# Shaping an antibody interface against LSm1

The antibody Fv studied here covers a surface of U6 snRNA-associated Sm-like protein LSm1 built mostly from β-strands, where exposed hydrophobic side chains lie among arginines. All structures and binding outcomes below are computed, and none comes from an assay.

Target sequence: MNYMPGTASLIEDIDKKHLVLLRDGRTLIGFLRSIDQFANLVLHQTVERIHVGKKYGDIPRGIFVVRGENVVLLGEIVSENC

Starting design: VH: QVQLQESGPGLVKPSETLSLTCTVSGGLVLSIDYAWGWIRQPPGKGLEWIGSIFINNVTNYNPSLKSRVTISVDTSKNQFSLKMNSMTAADTAVYYCAREELKEEDGGYLSGDGTFDYWGQGTLVTVSS VL: QSALTQPPSVSGAPGQRVAISCTGSSANINDDNYVHWYQQLPRTAPKLLIYGNSKRPSGVPDRFSGSQSGTSASLVITGLQPEDEADYFCQSNDLSEDTAVFGTGTKVTVL

The two are predicted to dock like this:
């Protein structure tokens, strides 16, 4: 299997805080520890963000392993506001 | 069905490095569904989690031990290992390897609020001069 | 780091009820995580007894039950039997620090 250039770019995001949108509509916020060639993710100190209108609450989830097939969007967070 | 077996020396001199290996049979160590942990129990005392290793070599360690612990995986041998530096008499304990079943959440993702569902038989490690 | 606190020992006669407490800080036991319990028979490895606060794995008798409220959890054994004489440990996961934390352990003696 050939190395994919996109995975090299994502390796530079290791240990940075990320937002993950999952296929079922859930949102995770945590520190990205790894991405593999199948886009499986390991996040640390993860919360699940629950939105009710313009408000939200966070549920601590800890270390979180996400199968790549369930990831819709992965993005680095540079702001800590609501 | 899954079986874990610890191996390594039973006697370690002070200041030396402990090296233990856990051999997994009846399942694969390379699995997204599980983490692999080391837990120790000093004679007559309670259990202390040492650390766990997840897919892609992601590790979590007990903060009190973190500076001297390394956990690693060898997928070709279906094993995971513990190295602990600078051993002292206080490190004398039975060392267990265990499989950590990650908590399955709705949507097919897994959290670390899991359990240690299969354990090895344990191996006594004595630190003495 | 900090362990979950359990009484060192409890005892009961056959057929009686014993309860084992497990207390921790709000980081170690809260409404967002779970408490699990292990039975360790003499000279053996621990075995999962209760998970998810109150659920029993297949093969564990229903005389073992668990619960959690606030920063505390409890394991209850009803109909105490001689084979229940063992050490019992609670365990939780500090989800903010990504660590596993075991209790100090409770020896159950059957009189």
């Amino acid at each position: 299997m050939n190395y994919m250039p996109g995975t090299a770019s994502l390796i530079e995001d290791i240990d940075k805080k990320h937002l993950v949108l999952l296929r079922d509509g859930r949102t995770l916020i945590g520190f990205l520890r790894s991405i593999d060639q199948f886009a499986n993710l390991v996040l640390h100190q993860t919360v699940e963000r629950i939105h009710v209108g313009k408000k939200y609450g966070d549920i601590p989830r800890g270390i979180f392993v996400v199968r790549g097939e369930n990831v819709v969007l992965l993005g680095e967070i540079v702001s800590e506001n609501c | 069905q899954v079986q874990l077996q610890e191996s390594g020396p039973g006697l370690v001199k002070p200041s030396e490095t402990l090296s233990l290996t856990c051999t997994v049979s009846g399942g694969l160590v390379l699995s997204i569904d599980y983490a692999w942990g080391w837990i120790r129990q000093p004679p007559g005392k309670g259990l202390e989690w040492i650390g766990s290793i997840f897919i892609n070599n992601v590790t979590n360690y007990n903060p009190s031990l973190k500076s001297r612990v390394t956990i690693s995986v060898d997928t070709s041998k279906n094993q995971f290992s513990l190295k602990m530096n600078s051993m002292t008499a206080a490190d004398t304990a039975v060392y267990y390897c265990a499989r950590e079943e990650l908590k399955e959440e709705d949507g097919g993702y897994l959290s670390g609020d899991g359990t240690f569902d299969y354990w090895g038989q344990g191996t006594l490690v004595t630190v003495s001069s | 780091q900090s362990a979950l606190t359990q009484p060192p020992s409890v005892s009961g006669a056959p057929g009686q009820r014993v309860a084992i407490s497990c207390t921790g800080s709000s980081a170690n036991i809260n409404d967002d995580n779970y408490v699990h319990w292990y039975q360790q028979l003499p000279r053996t490895a621990p075995k999962l007894l209760i998970y998810g606060n109150s659920k029993r794995p297949s093969g564990v008798p229903d005389r073992f039950s668990g619960s959690q409220s606030g920063t505390s959890a409890s394991l209850v054994i009803t109909g105490l039997q001689p084979e229940d004489e063992a050490d019992y440990f609670c365990q939780s996961n500090d989800l903010s620090e990504d660590t596993a934390v075991f209790g100090t352990g409770t020896k159950v003696t059957v009189l």

Antibody residues carry H: (heavy) or L: (light), while target residues have no prefix. Numbering is sequential along each chain. In the starting design, which serves as the first lead, CDR-H3 pairs its backbone with Ile63 and Val65, CDR-H2 lies over Ser34 and Val42, and the light chain sits near Pro60.

## Candidate 1

H:I32F + H:I55V + H:Y109V + L:S96N is predicted to be neutral and is not kept. In CDR-H1, H:Phe32 meets Asn40, Val65 and Arg67, as isoleucine does. The smaller H:Val55 only grazes Val42 and Val65, and H:Val109 gives up Arg26 but retains Leu22, Phe64 and Val66. New backbone hydrogen bonds, from L:Asn96 to Gln45 and H:Gly108 to Arg67, may compensate.

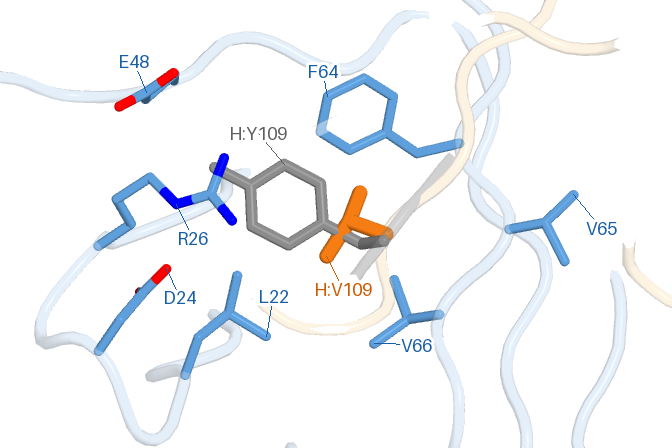
H:Y109V is shown with the old side chain gray, the new one orange, and target residues including Leu22, Arg26 and Phe64 blue. The close-ups each come from a single predicted structure, whose polar contacts are dashed; some don't hold up in repeat predictions, and the text doesn't count them.

## Candidate 2

With H:G112Y + L:L95H, predicted affinity decreases. H:Tyr112 preserves the CDR-H3 backbone bond to Ile63 and adds packing there. In CDR-L3, L:His95 trades packing against Pro60 for a hydrogen bond to its backbone, and L:Asp32 also loses that proline. Either crowding by the tyrosine or poorer coverage of Pro60 could be responsible.

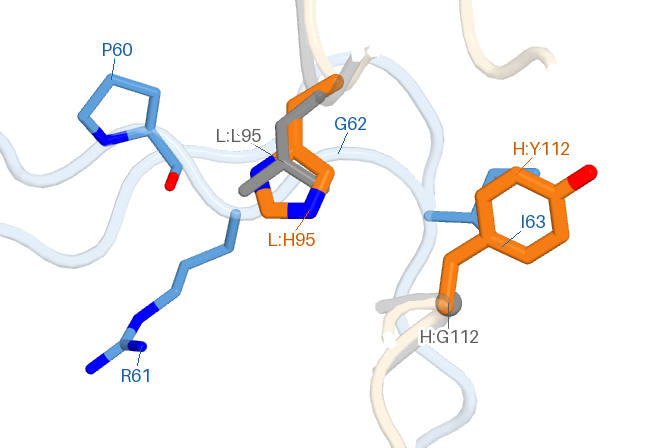
L:L95H and H:G112Y appear beside Pro60, Arg61, Gly62 and Ile63.

## Candidate 3

H:N60D + L:D32G leaves predicted affinity essentially unchanged, and the current lead stands. In CDR-H2, aspartate reproduces asparagine's hydrogen bond to His44, as their similar shapes allow. Glycine in CDR-L1 surrenders most of the contact with Pro60.

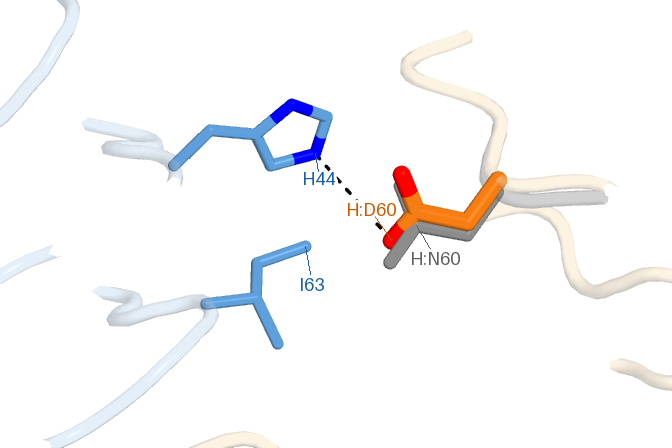
H:N60D is drawn with His44 and Ile63.

## Candidate 4

H:F54L + H:N56L brings a large predicted loss. In the current lead, H:Phe54 rests on Ile63, while H:Asn56 hydrogen-bonds to Ser34 and touches Asp36. Leucine supplies neither an aromatic face nor a polar amide, which may matter, but the mutant cannot be placed reliably on the target.

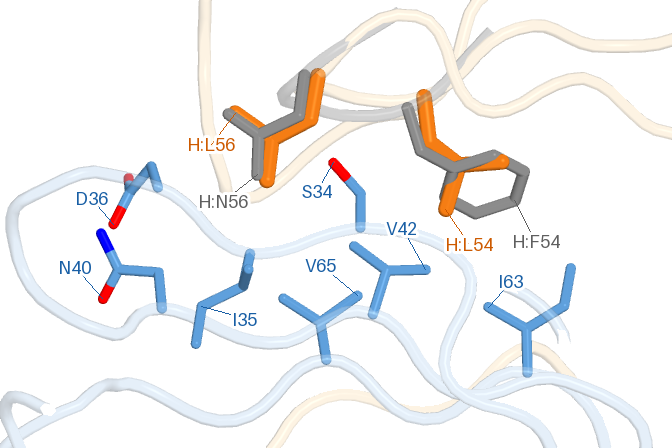
H:N56L and H:F54L are shown with Ser34, Asp36 and Ile63.

## Candidate 5

H:F54L + H:V58Y is predicted to be deleterious. The ring over Ile63 is removed again, and a bulky tyrosine replaces the valine fitted against Arg33, Val42 and His44. Either change could disturb CDR-H2, although the modelled complex is too uncertain to show how.

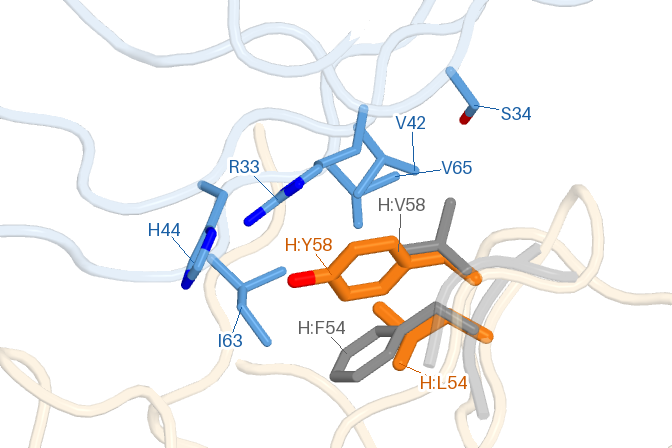
H:V58Y and H:F54L appear with Arg33, Val42, His44 and Ile63.

## Candidate 6

Predicted affinity decreases with H:Y109R + H:G112Y. H:Arg109 forms a salt bridge with Glu48, but loses tyrosine's contact with Val66 and brings positive charge near Arg26 and Arg61. Repulsion is one plausible cause. Another is H:Tyr112, which lies against Ile63 as in candidate 2.

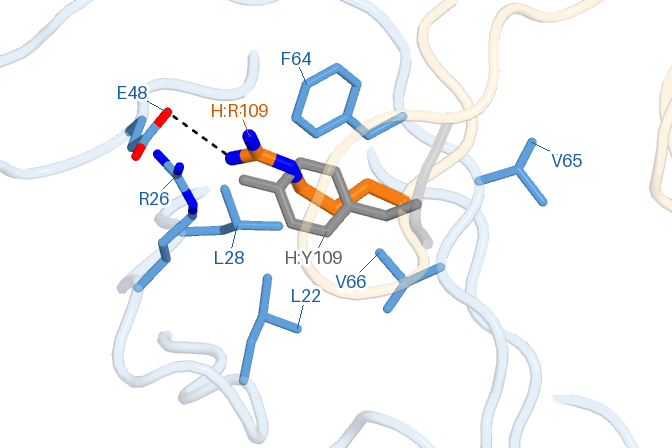
H:Y109R is drawn among Leu22, Arg26, Glu48 and Phe64.

## Candidate 7

H:V58L + H:L102I gives a predicted loss, with no dependable model of the complex. The original H:Leu102 only brushes Val65, whereas H:Val58 sits against Arg33, Val42 and His44. Together with candidate 5, this suggests limited room at H:58, though neither candidate isolates that position.

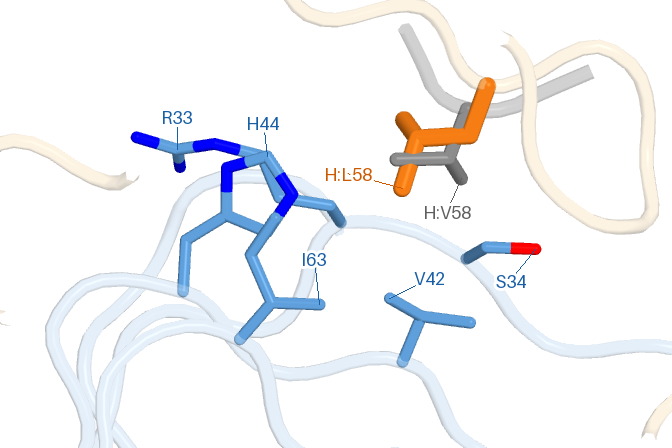
H:V58L is shown with Arg33, Val42 and His44.

## Candidate 8

For H:F54R + H:E105K, predicted affinity decreases sharply. Arginine puts a charge where phenylalanine covers hydrophobic Ile63, and lysine cannot reproduce the salt bridge from H:Glu105, in CDR-H3, to Arg61. No trustworthy binding geometry emerges to separate these effects.

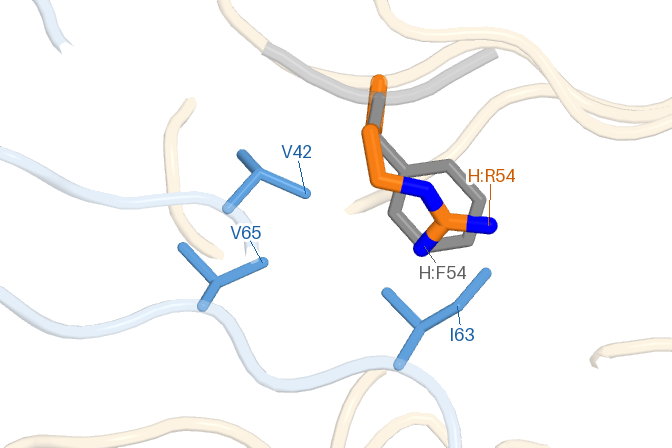
H:F54R appears with Val42, Ile63 and Val65.

## Candidate 9

L:D32Y + L:D98R is predicted to be neutral, so the starting design remains the current lead. L:Tyr32 extends its packing from Pro60 to Ile59. At L:98, hydrogen bonding shifts from the backbone of Gln45 and Ile63 to that of Pro60 and Arg61. Meanwhile L:Leu95 loses Arg61 and Gly62, suggesting a roughly even exchange.

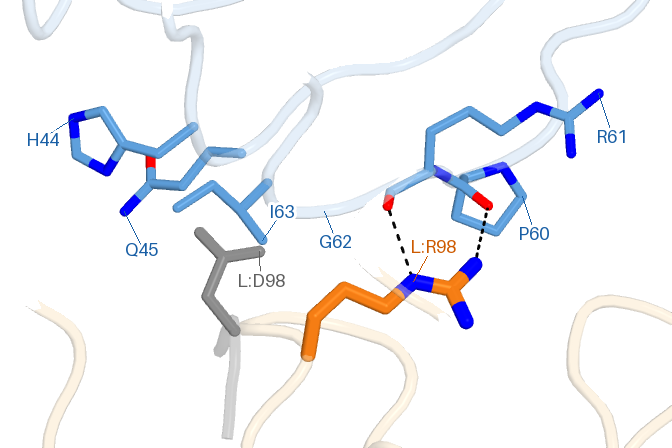
L:D98R is drawn with Gln45, Pro60, Arg61 and Ile63.

## Candidate 10

H:E105R + L:S96R yields a predicted gain and becomes the current lead. H:Arg105 gives up glutamate's contacts with Arg61 and Phe64 without finding a stable partner, and L:Arg96, like serine, merely skims Gln45. These contacts do not explain the result. Rearrangement elsewhere may: H:Asn60 now meets Ile63, H:Leu102 meets Val65, and H:Lys103 no longer lies near the like-charged Arg61.

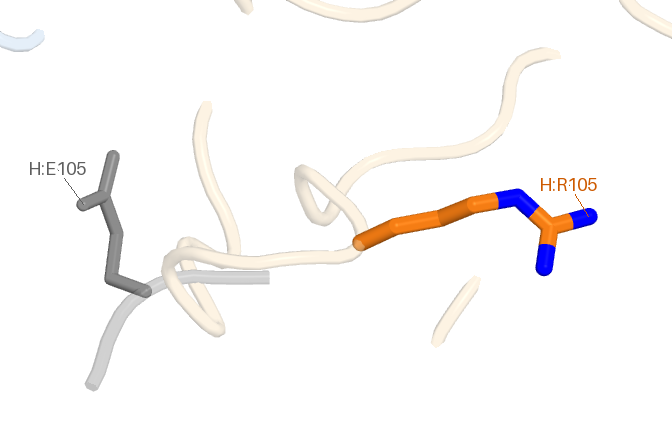
H:E105R is shown with the old binder overlaid on the new pose.

## Candidate 11

On this lead, H:D33E + H:N56G is predicted to be deleterious. H:Glu33 preserves the CDR-H1 salt bridge to Arg67. Glycine, however, removes the hydrogen bond to Ser34 and the packing against Asp36, and neighbouring H:Ile55 loses Val42 and Val65. A loosened CDR-H2 is a reasonable inference.

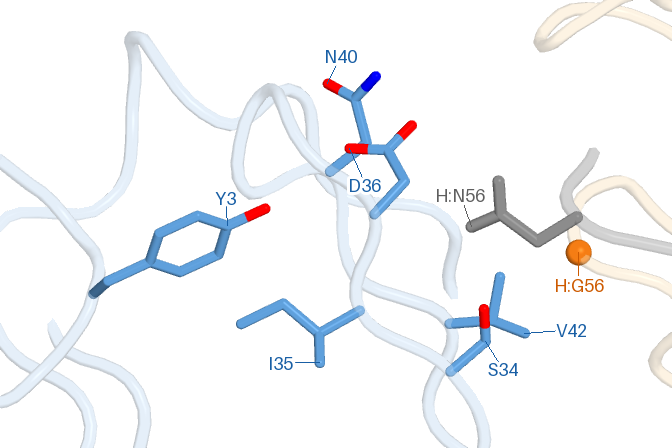
H:N56G appears with Ser34, Asp36 and Val42.

## Candidate 12

A predicted loss follows H:I32D + H:S111Y. H:Asp32 gains a salt bridge to Arg67 but forfeits isoleucine's packing on Asn40, Val65 and Arg67. H:Tyr111 keeps serine's contact with Phe64 and adds Arg61, while H:Asn60 and H:Leu102 lose their recently acquired packing. Burying charge costs hydration, so the salt bridge may not repay the lost nonpolar contact.

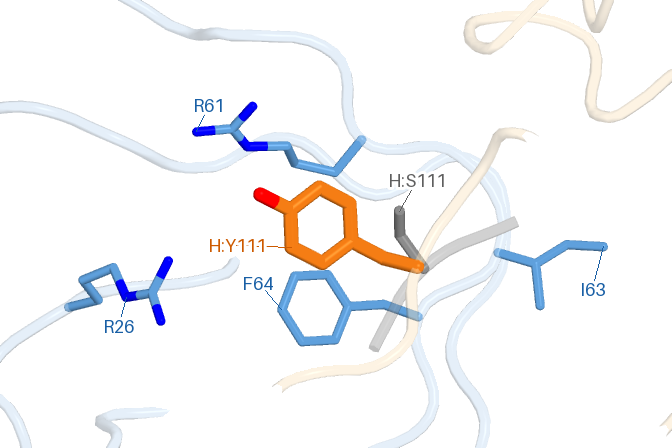
H:S111Y is drawn with Arg61, Ile63 and Phe64.

## Candidate 13

H:I55Y + H:Y109A makes little difference to predicted affinity and is set aside. H:Tyr55 exchanges packing on Val42 and Val65 for hydrogen bonds to Asp36 and Asn40, while H:Asn56 loses its packing. H:Tyr109 leans only on Arg26 in the current lead; alanine instead meets Phe64, as H:Arg105 now does. The ring at H:109 appears dispensable.

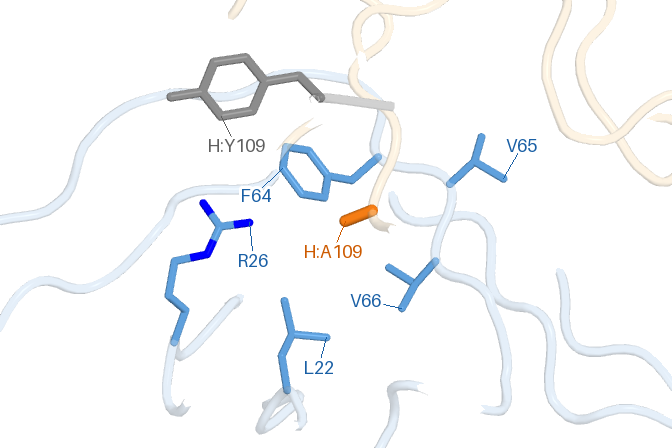
H:Y109A is shown near Arg26 and Phe64, with the old binder overlaid on the new pose.

## Candidate 14

With H:F54Y + H:Y109G, predicted affinity increases, and both mutations are carried forward. H:Tyr54 maintains aromatic packing on Ile63. H:Gly109 vacates Arg26, which now forms a salt bridge with H:Asp106, and H:Arg105 settles against Phe64. Glycine may let the loop reposition its neighbours, but the added hydroxyl at H:54 could also contribute.

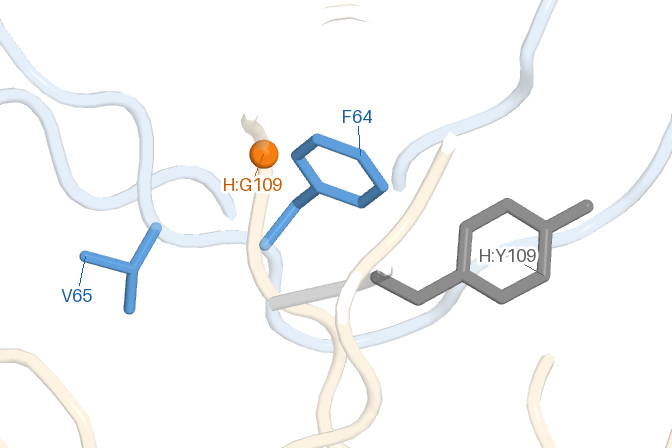
H:Y109G appears near Phe64 and Val65, with the old binder overlaid on the new pose.

## Candidate 15

H:L110Y + H:G112S is predicted to be neutral and is not adopted. Backbone pairing with Val65 and Ile63 persists. H:Tyr110 adds packing and a hydrogen bond to Arg67, while H:Ser112 touches Ile63 and offers its hydroxyl to that residue's backbone. Loss of the salt bridge between H:Asp33 and Arg67 may offset these additions.

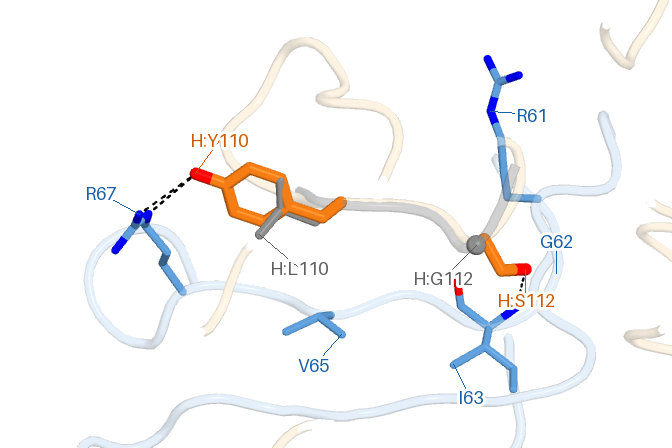
H:L110Y and H:G112S are drawn with Ile63, Val65 and Arg67.

## Candidate 16

Predicted affinity holds steady with H:I32L + L:D31P, leaving the current lead in place. H:Leu32 retains Asn40 but lacks isoleucine's contacts with Val65 and Arg67. At L:31, in CDR-L1, neither aspartate nor proline engages the target consistently.

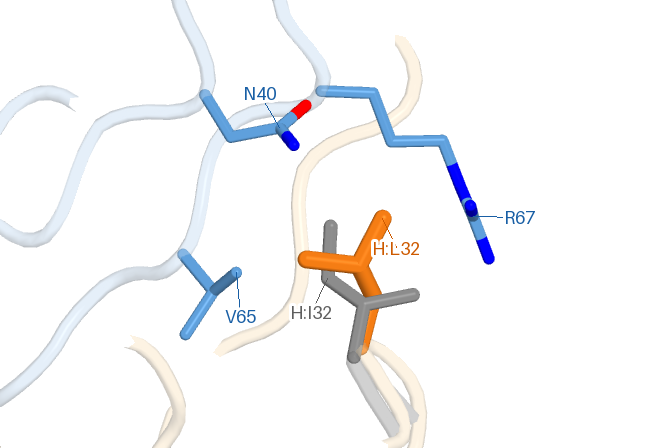
H:I32L is shown with Asn40, Val65 and Arg67.

## Candidate 17

H:I32L + H:G108V + H:L110Y + H:G112S is predicted to be beneficial and becomes the current lead. Where glycine only grazes Arg67 and Asn70, H:Val108 covers hydrophobic Leu22 and Phe64 and pairs its backbone with Arg67. H:Leu32 meets Asn40 and Val65, H:Tyr110 lies against Arg67, and H:Ser112 again bonds to Ile63. H:Asp33 loses its salt bridge and H:Ile55 its packing.

The other three mutations appear in candidates predicted to be neutral, which points toward the valine. It is never tested alone, however, and the combination may be what matters.

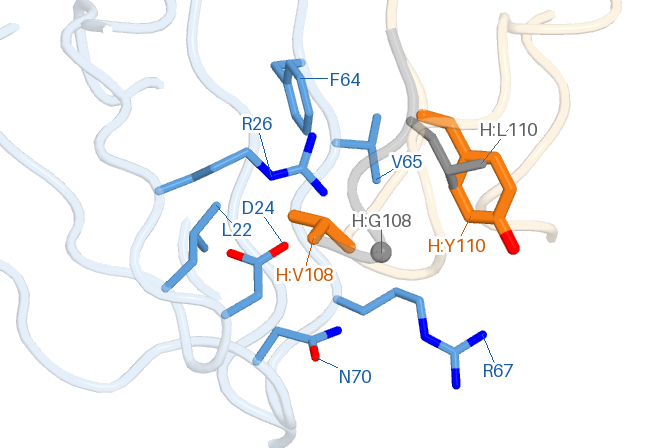
H:G108V and H:L110Y appear with Leu22, Phe64, Val65 and Arg67.

## The resulting design

Candidate 17 is the best overall, with a large predicted gain over the start and a confidently modelled interface. It carries H:I32L + H:F54Y + H:E105R + H:G108V + H:Y109G + H:L110Y + H:G112S + L:S96R.

Final design: VH: QVQLQESGPGLVKPSETLSLTCTVSGGLVLSLDYAWGWIRQPPGKGLEWIGSIYINNVTNYNPSLKSRVTISVDTSKNQFSLKMNSMTAADTAVYYCAREELKERDGVGYSSDGTFDYWGQGTLVTVSS VL: QSALTQPPSVSGAPGQRVAISCTGSSANINDDNYVHWYQQLPRTAPKLLIYGNSKRPSGVPDRFSGSQSGTSASLVITGLQPEDEADYFCQSNDLREDTAVFGTGTKVTVL

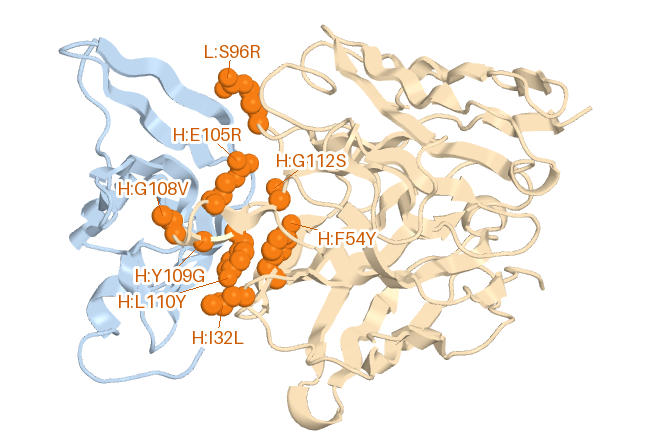
The final complex shows the target pale blue, the binder pale orange, and side chains that differ from the start as orange spheres.

## What LSm1 asks of a binder

The predictions favor a CDR-H3 that runs along the target, pairing the backbones of H:108, H:110 and H:112 with Arg67, Val65 and Ile63. The preferred loop has a compact hydrophobic side chain at H:108 for Leu22 and Phe64, glycine at H:109, an acid at H:106 for Arg26, and a small residue at H:112. Around it, the models favor an aromatic ring at H:54 over Ile63, asparagine at H:56 for Ser34, valine at H:58, and a nonpolar residue at H:32. The light-chain edge near Pro60 appears more tolerant.

Predicted losses accompany removing the ring at H:54 or the amide at H:56, enlarging H:58, and placing aspartate at H:32 or tyrosine at H:112. These are the changes to avoid, although each is seen only alongside another mutation. Salt bridges to Arg61 and Arg67 both disappear in steps that raise predicted affinity, so backbone pairing and well-fitted packing look like the more dependable guides.